A binder for this site on a STAS domain-containing protein from Leptospira faces mixed chemistry. Leucine and valine side chains lie close to arginine, lysine and neutral polar groups, so it must cover a greasy surface without leaving buried polar atoms short of partners. The binder here is a nanobody, and all structures and binding outcomes are computed rather than measured.

Target: MNPIQRYERFEIKRNRQSTEVTPLISSFDEVTLDELKSVLALLFYQSNLHVKINLHEIKVLPLPAAMKLISFAFDLRLKNRTLVISGASVSLKKLIQFYRMDKVILVLS

Starting nanobody: QLQLVESGGGLVQAGGSMRLSCAASRNVDLYEVGWHRQAPGKQRELVAKIDFFNTSYADSVKGRFTISRDNTKNTVYLQMNSLKVEDTAVYYCAATDFDTFETYWGQGTQVTVSS

Predicted starting complex, target first:
Amino acid sequence: MNPIQRYERFEIKRNRQSTEVTPLISSFDEVTLDELKSVLALLFYQSNLHVKINLHEIKVLPLPAAMKLISFAFDLRLKNRTLVISGASVSLKKLIQFYRMDKVILVLS
Amino acid sequence: QLQLVESGGGLVQAGGSMRLSCAASRNVDLYEVGWHRQAPGKQRELVAKIDFFNTSYADSVKGRFTISRDNTKNTVYLQMNSLKVEDTAVYYCAATDFDTFETYWGQGTQVTVSS
Repeated sequence: MNPIQRYERFEIKRNRQSTEVTPLISSFDEVTLDELKSVLALLFYQSNLHVKINLHEIKVLPLPAAMKLISFAFDLRLKNRTLVISGASVSLKKLIQFYRMDKVILVLS
Repeated sequence: QLQLVESGGGLVQAGGSMRLSCAASRNVDLYEVGWHRQAPGKQRELVAKIDFFNTSYADSVKGRFTISRDNTKNTVYLQMNSLKVEDTAVYYCAATDFDTFETYWGQGTQVTVSS
């Protein structure tokens, strides 16, 4: 049984080796970005596990969200933790590459 | 299913060096690969790990052990220098898939350090 989800716009699943977060919306408006910041802070301080973000519902990744994910990836790497992106569409993967996110985030195919 | 085969273990005198190899049956770029060890009567402990971006080491081996990879051979190495009697253990290679977070283990290789 995974920990109970505590955020309206994100599903959080914990297992022995990672924490997986899944946005339940298709894009990041201002409220969703604020909630993302809170979720990432929680994931950072609650454990020393790797973090996986599943972007299968995401159609649009605005620059502020990308910058936050990049910053989070750098923070994790200081603790020898890796941020992993799964579920991204082909077009979203191209945007991720354009933002150079793949230089610090492990992007699954 | 990922398969891991350890090699390189054996008997070595204290102060000596040894290199362990972990050959994977497929590319492991999207895995975290670690060396663990289990001494008689003790719990298995993580010794070193490597992923695409990071390496890390247990405090007891820092400065003496080096983990590295050769992606052309699907192989992860543990170079062990300045070996101590307390390094005696069965050494296991483990790989954790970043997609599923399932862990696959090798069968282990014995390292014995004599004084």

Numbering is sequential along each chain, not by an antibody scheme. Each design is built from and compared with the reference, the best design so far, which is initially the starting nanobody.

## Design 1: Asn54 to Thr

Asn54, in the binder's CDR2 loop, hydrogen-bonds to target Thr82. With Thr in its place, predicted binding is much weaker, and no reliable complex emerges. Threonine is also polar, but it is shorter and branches next to the backbone, so it may lack the reach or shape needed here.

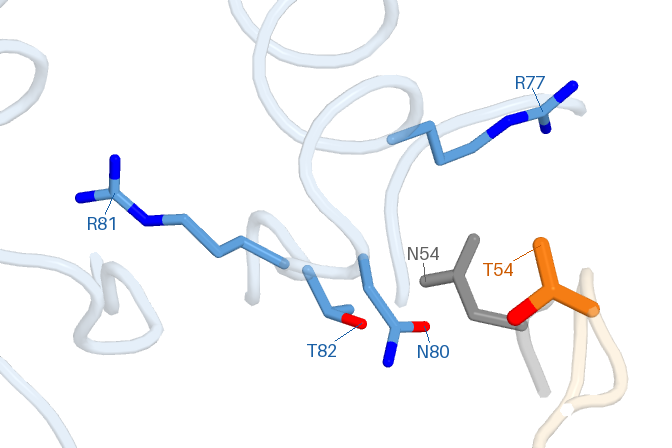
Asn54 to Thr, with the old side chain gray, the new one orange, and target Arg77, Asn80, Arg81 and Thr82 blue. The close-ups each come from a single predicted structure, whose polar contacts are dashed; some don't hold up in repeat predictions, and the text doesn't count them.

## Design 2: Phe53 to His

Phe53 in CDR2 rests against target Arg77 and the stretch from Lys103 to Leu106. Substituting His greatly reduces predicted binding and leaves the nanobody's placement uncertain. A smaller, more polar ring probably makes a poor match for these hydrophobic residues and the hydrocarbon stems of arginine and lysine.

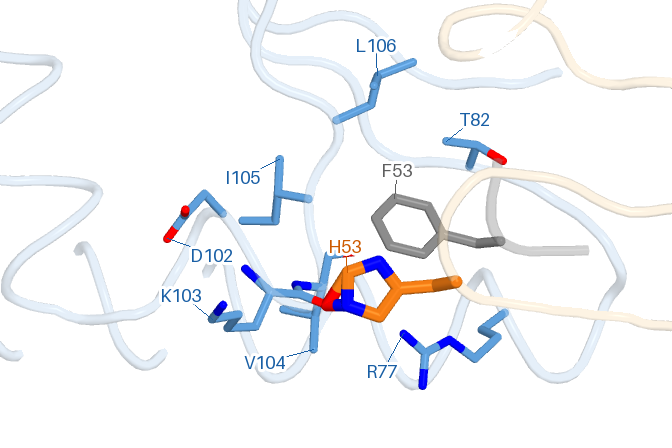
Phe53 to His, beside target Arg77 and Asp102 through Leu106.

## Design 3: Thr96 to Asp

Thr96 in CDR3 only grazes target Gln17. When it becomes Asp, predicted binding is much stronger, and this design becomes the reference.

Asp96 forms a salt bridge with target Arg16, and the wider interface shifts. Binder Asn54 gains a hydrogen bond to the backbone of target Arg81. Binder Phe98 trades target Thr82 for Gln17 and gains a backbone hydrogen bond with Lys52. Meanwhile, binder Asp99 loses its salt bridge to Lys52, and binder Phe101 leaves Gln17. The gain may come from the new charge pair, from the loop settling differently without threonine's branch, or both.

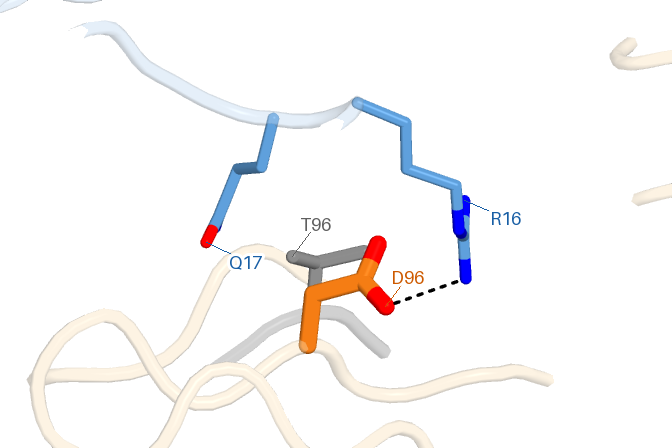
Thr96 to Asp, with target Arg16 and Gln17.

## Design 4: Leu30 to Asn, Phe101 to His

In the reference, Leu30 in CDR1 lies against target Leu106 and Leu108, and Phe101 in CDR3 against target Asn15. Making both more polar sharply reduces predicted binding. There is no dependable structure to explain why, and the loss cannot be assigned to either substitution alone.

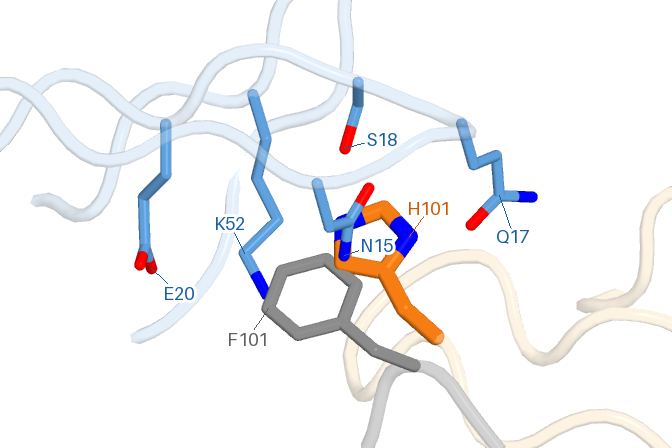
Phe101 to His, laid onto the reference pose near target Asn15, Gln17, Ser18 and Lys52.

## Design 5: Phe53 to Leu, Asp96 to Glu

Binder Phe53 covers the patch around target Val104, while binder Asp96 pairs with target Arg16. Both substitutions preserve chemical class. Predicted binding is far weaker, with no settled arrangement of the complex. Leucine lacks the flat ring and glutamate holds its charge farther out, so geometry may matter at either position or both.

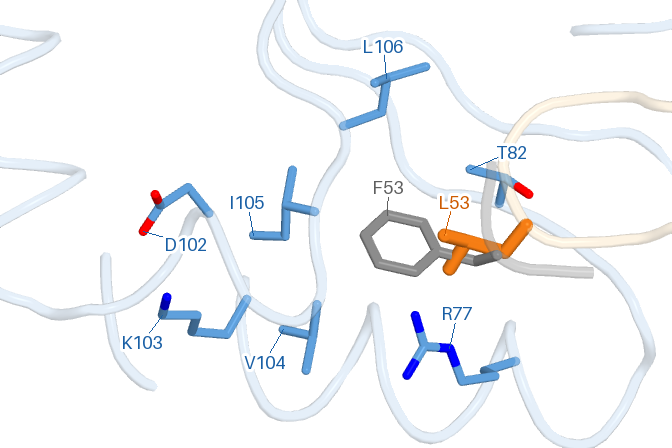
Phe53 to Leu, with target Arg77, Thr82 and Asp102 through Leu106.

## Design 6: Phe53 to Ile, Asp96 to Asn

Here the ring on the target's Val104 patch becomes a branched aliphatic group, and the acid facing target Arg16 becomes a neutral amide. The result is a large reduction in predicted binding, and the nanobody cannot be placed with confidence. Losing Phe53 could be enough, as design 2 suggests, so this says little about Asn96 itself.

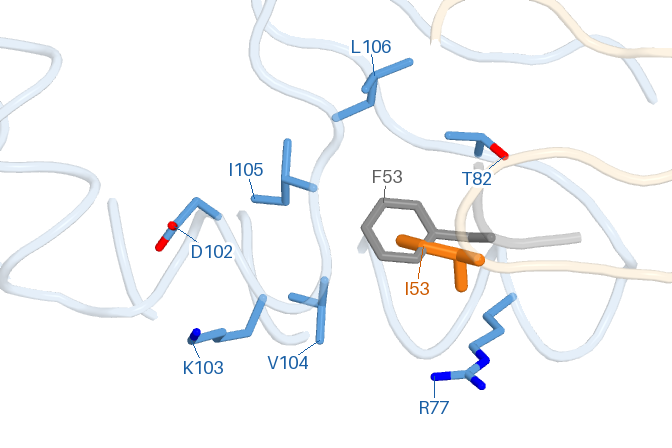
Phe53 to Ile, near target Arg77 and Asp102 through Leu106.

## Design 7: Asn54 to Thr, with Asp96 present

Binder Asn54 now touches target Asn80 and hydrogen-bonds to Thr82 and the Arg81 backbone. In this setting, Thr makes predicted binding much weaker, and no trustworthy pose results. The same outcome in two backgrounds suggests a local mismatch that Asp96 cannot offset.

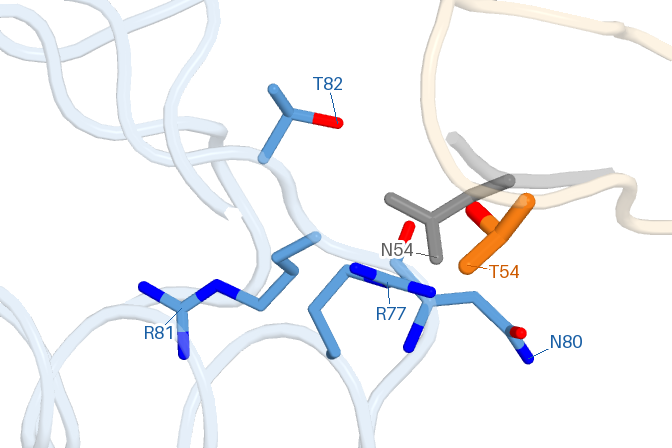
Asn54 to Thr, laid onto the reference pose beside target Asn80, Arg81 and Thr82.

## Design 8: Asp29 to Arg, Phe101 to His

Asp29 in CDR1 has no lasting contact with the target, and binder Phe101 leans on target Asn15. With Arg and His at these positions, predicted binding is improved, and both are carried forward.

His101 hydrogen-bonds to target Asn15, Gln17 and Lys52 while packing against the first two. Arg29 brushes target Leu106 and Val107, and binder Phe52 loses its packing against Leu106. Histidine's ring nitrogens plausibly suit this polar corner, though the credit cannot be divided. His101 also appears in design 4, so its companion substitution evidently matters.

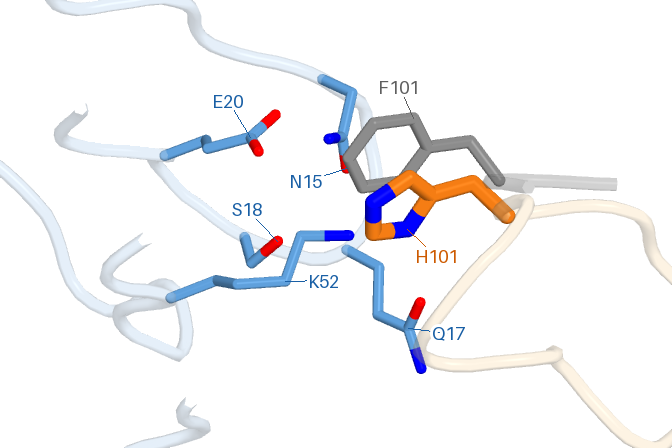
Phe101 to His, among target Asn15, Gln17, Ser18, Glu20 and Lys52.

## Design 9: His101 to Thr

This substitution replaces the binder ring that bonds to target Asn15, Gln17 and Lys52. Predicted binding is greatly reduced. Thr101 retains only packing against Asn15, and binder Leu30 loses contact with target Leu108. Polarity alone seems insufficient, probably because threonine cannot span the same partners.

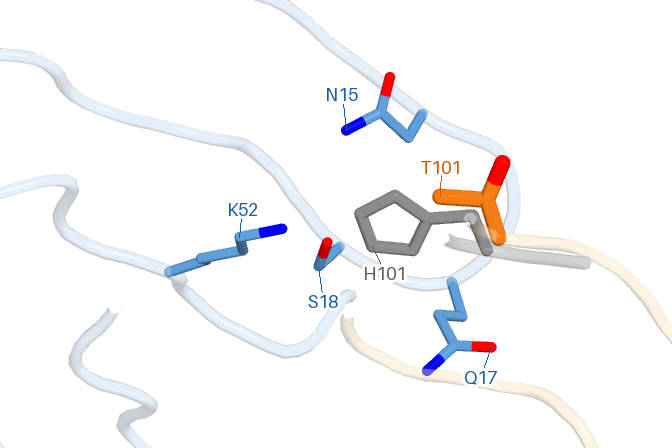
His101 to Thr, with target Asn15, Gln17, Ser18 and Lys52.

## Design 10: Arg29 to Trp

Binder Arg29 makes glancing contact with target Leu106 and Val107. Changing it to Trp leaves predicted binding far weaker. Trp29 finds no steady partner, and its neighbor Leu30 comes away from target Leu106 and Leu108. The bulky ring may disturb CDR1, which would explain how a peripheral position can cost so much.

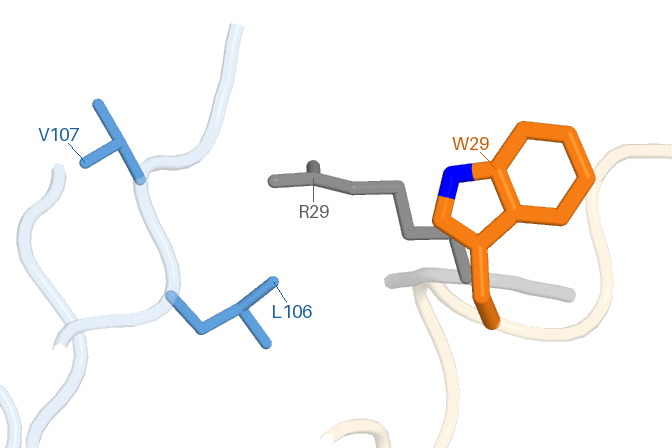
Arg29 to Trp, near target Leu106 and Val107.

## Design 11: Phe98 to Pro

Phe98 in CDR3 nestles against target Gln17, His50, Val84 and Leu106 and makes a backbone hydrogen bond with Lys52. Predicted binding is much reduced with Pro, and the model finds no convincing complex. Proline removes the aromatic surface and the backbone NH and also constrains the loop, any of which could be responsible.

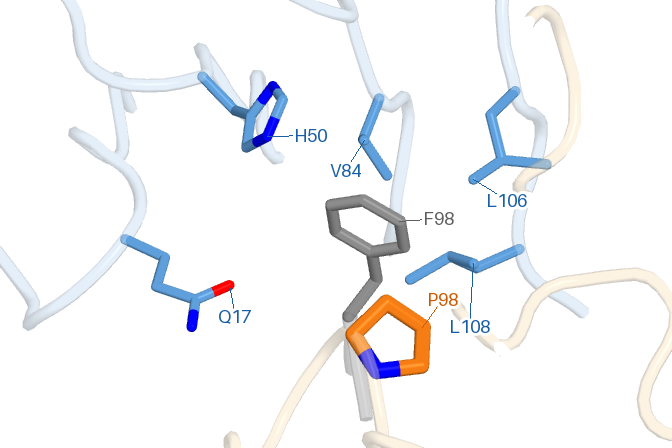
Phe98 to Pro, with target Gln17, His50, Val84, Leu106 and Leu108.

## Design 12: Leu30 to Asn, Phe52 to Val

Binder Leu30 contacts target Leu106 and Leu108, whereas Phe52 in CDR2 scarcely meets Leu106. Together these substitutions give stronger predicted binding, and the design becomes the reference.

Val52 packs against Leu106, and Asn30 keeps the contact with Leu108. The compact valine may take over the leucine that position 30 gives up. Such compensation could help explain the contrast with Asn30 in design 4, although neither substitution is tested alone.

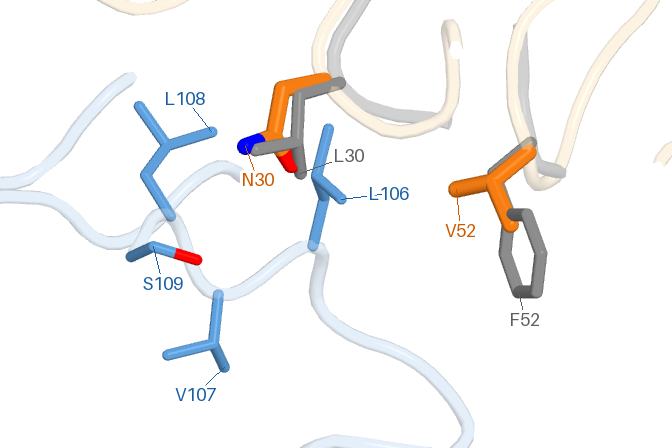
Leu30 to Asn and Phe52 to Val, beside target Leu106 through Ser109.

## Design 13: Asp96 to Ser

Binder Asp96 holds the salt bridge to target Arg16. With Ser, predicted binding is essentially unchanged, and the reference keeps Asp.

Ser96 makes a backbone hydrogen bond with target Gln17, while binder His101 and Thr103 lose their hydrogen bonds to Arg16. The salt bridge therefore looks dispensable in this background. The new bond may compensate, or a small side chain without threonine's branch may be much of what the position needs.

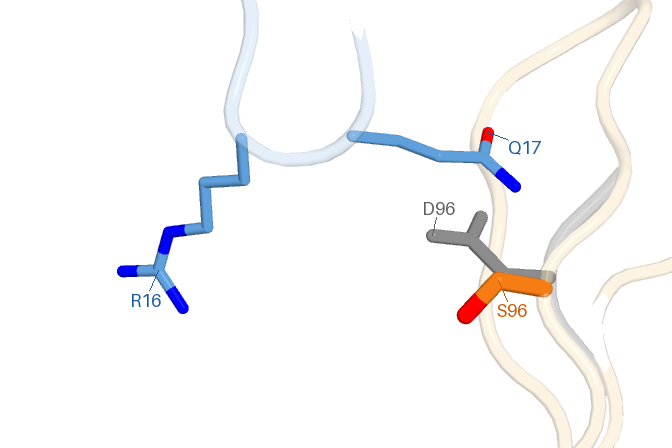
Asp96 to Ser, with target Arg16 and Gln17.

## Design 14: Arg29 to Asn, Asn54 to His

In the current reference, binder Arg29 rests on target Leu106, and binder Asn54 engages target Asn80, Arg81 and Thr82. Predicted binding is weaker after the two substitutions.

His54 preserves the hydrogen bonds and adds packing against target Arg77 and Thr82, but binder Phe53 loses Arg77, and Asn29 only skims Leu106. The larger residue at 54 may compete with Phe53, though looser packing at 29 could also account for the loss.

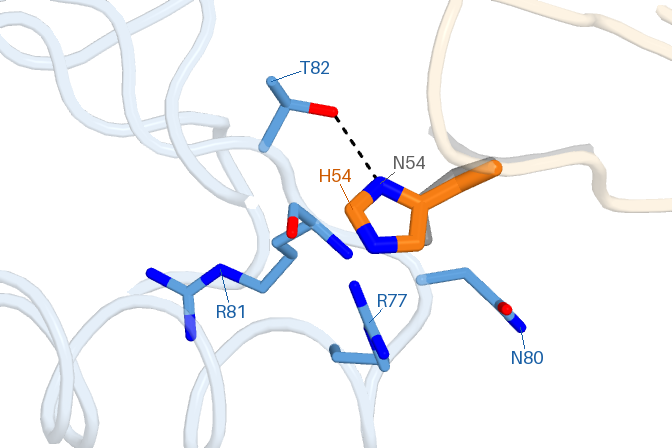
Asn54 to His, with target Arg77, Asn80, Arg81 and Thr82.

## Design 15: Asp96 to Lys

This substitution reverses the charge of the binder residue paired with target Arg16. A steep reduction in predicted binding follows, with no well-defined pose. A long, positive side chain is probably repelled by the arginine and may also crowd the loop.

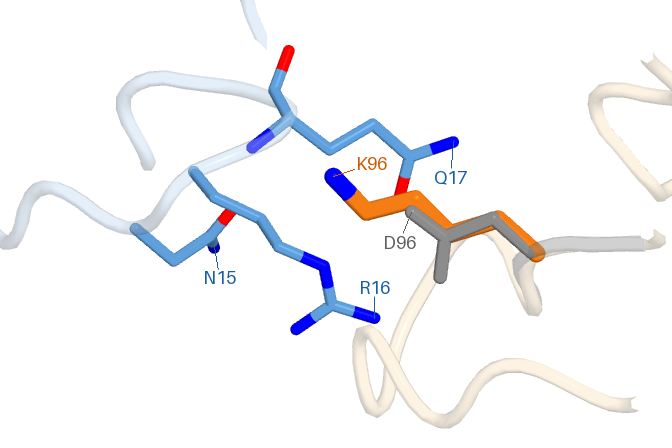
Asp96 to Lys, laid onto the reference pose near target Asn15, Arg16 and Gln17.

## Design 16: Asp96 to Thr, His101 to Phe

Binder Asp96 pairs with target Arg16, and binder His101 bonds to target Asn15, Gln17 and Lys52, with a backbone hydrogen bond to Arg16. Returning both to their starting residues makes predicted binding much weaker.

Thr96 has no persistent contact, and Phe101 lies against target Gln17, Ser18 and Lys52 without hydrogen bonds. Binder Phe98 loses its links to Gln17 and Lys52, and binder Arg29 leaves target Leu106. Binder Asp99 regains its salt bridge to Lys52, but that apparently cannot replace the wider polar network.

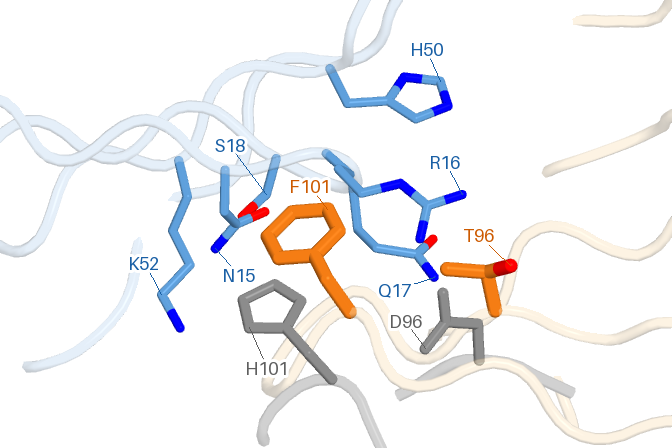
His101 to Phe and Asp96 to Thr, with target Asn15 through Ser18, His50 and Lys52.

## Design 17: Asn54 to Tyr, His101 to Leu

Both original binder residues make hydrogen bonds, Asn54 around target Thr82 and His101 around target Gln17. With Tyr and Leu, predicted binding is heavily reduced.

Tyr54 lies against target Arg77 and Asn80 through Thr82, Leu101 touches only Asn15, and neither keeps a hydrogen bond. Binder Phe53 again loses Arg77, as it does beside His54. Packing seems a poor replacement for polar pairing here, though each substitution's share is unknown.

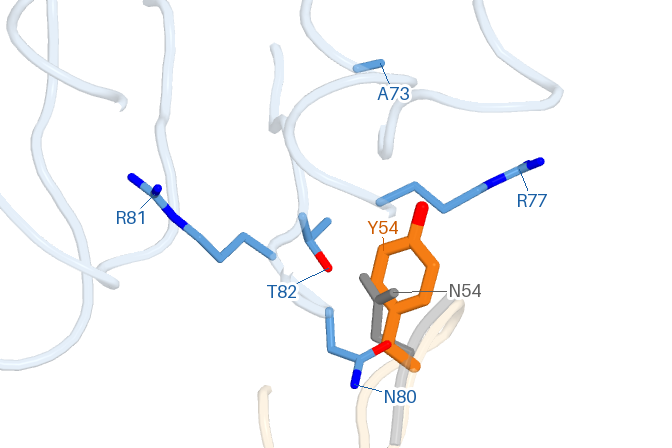
Asn54 to Tyr, with target Ala73, Arg77, Asn80, Arg81 and Thr82.

## Design 18: Phe98 to Tyr

Binder Phe98 now contacts target Gln17, His50, Val84, Leu106 and Leu108. Adding a hydroxyl leaves predicted binding about the same, so the reference retains Phe. Tyr98 keeps that packing and the backbone bond with target Lys52, and adds a hydrogen bond to His50. That bond may only repay the cost of taking the hydroxyl out of water.

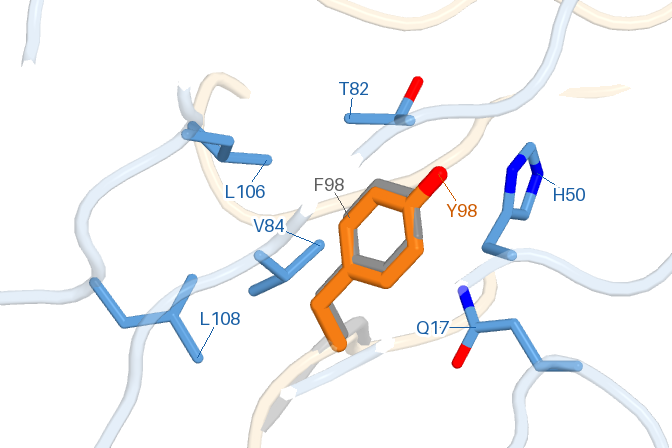
Phe98 to Tyr, with target Gln17, His50, Val84, Leu106 and Leu108.

## The final design and what the target wants

Design 12 is the best overall, with much stronger predicted binding than the start and a confidently modelled interface. It carries Asp29 to Arg, Leu30 to Asn, Phe52 to Val, Thr96 to Asp and Phe101 to His.

Final nanobody: QLQLVESGGGLVQAGGSMRLSCAASRNVRNYEVGWHRQAPGKQRELVAKIDVFNTSYADSVKGRFTISRDNTKNTVYLQMNSLKVEDTAVYYCAADDFDTHETYWGQGTQVTVSS

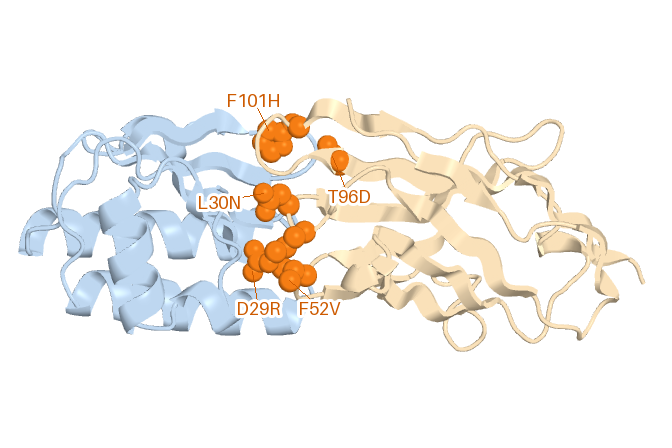
The final complex, with the target pale blue, the binder pale orange, and side chains that differ from the start as orange spheres.

The predictions favor aromatic anchors on the target's hydrophobic surface: Phe at binder position 53, against target Arg77 and Lys103 through Leu106, and Phe or Tyr at 98, over target His50, Val84 and Leu106. Beside them, binder Arg29, Asn30 and Val52 cover target Leu106 and Leu108, although each enters as part of a pair.

Around this core, they favor polar groups of well-matched size: Asn at 54 for target Thr82 and the Arg81 backbone, His at 101 for target Asn15, Gln17 and Lys52, and Asp or Ser at 96 beside target Arg16 and Gln17. Binder Glu32, Asp51, Asp99 and Thr103 add hydrogen bonds, but their importance is untested.

The clearest choices to avoid, by prediction, are Trp at 29, His at 53, Thr at 54 or 101, Thr or Lys at 96, and Pro at 98. Aliphatic residues at 53 and rings at 54 also look unfavorable, though that evidence comes only from paired substitutions.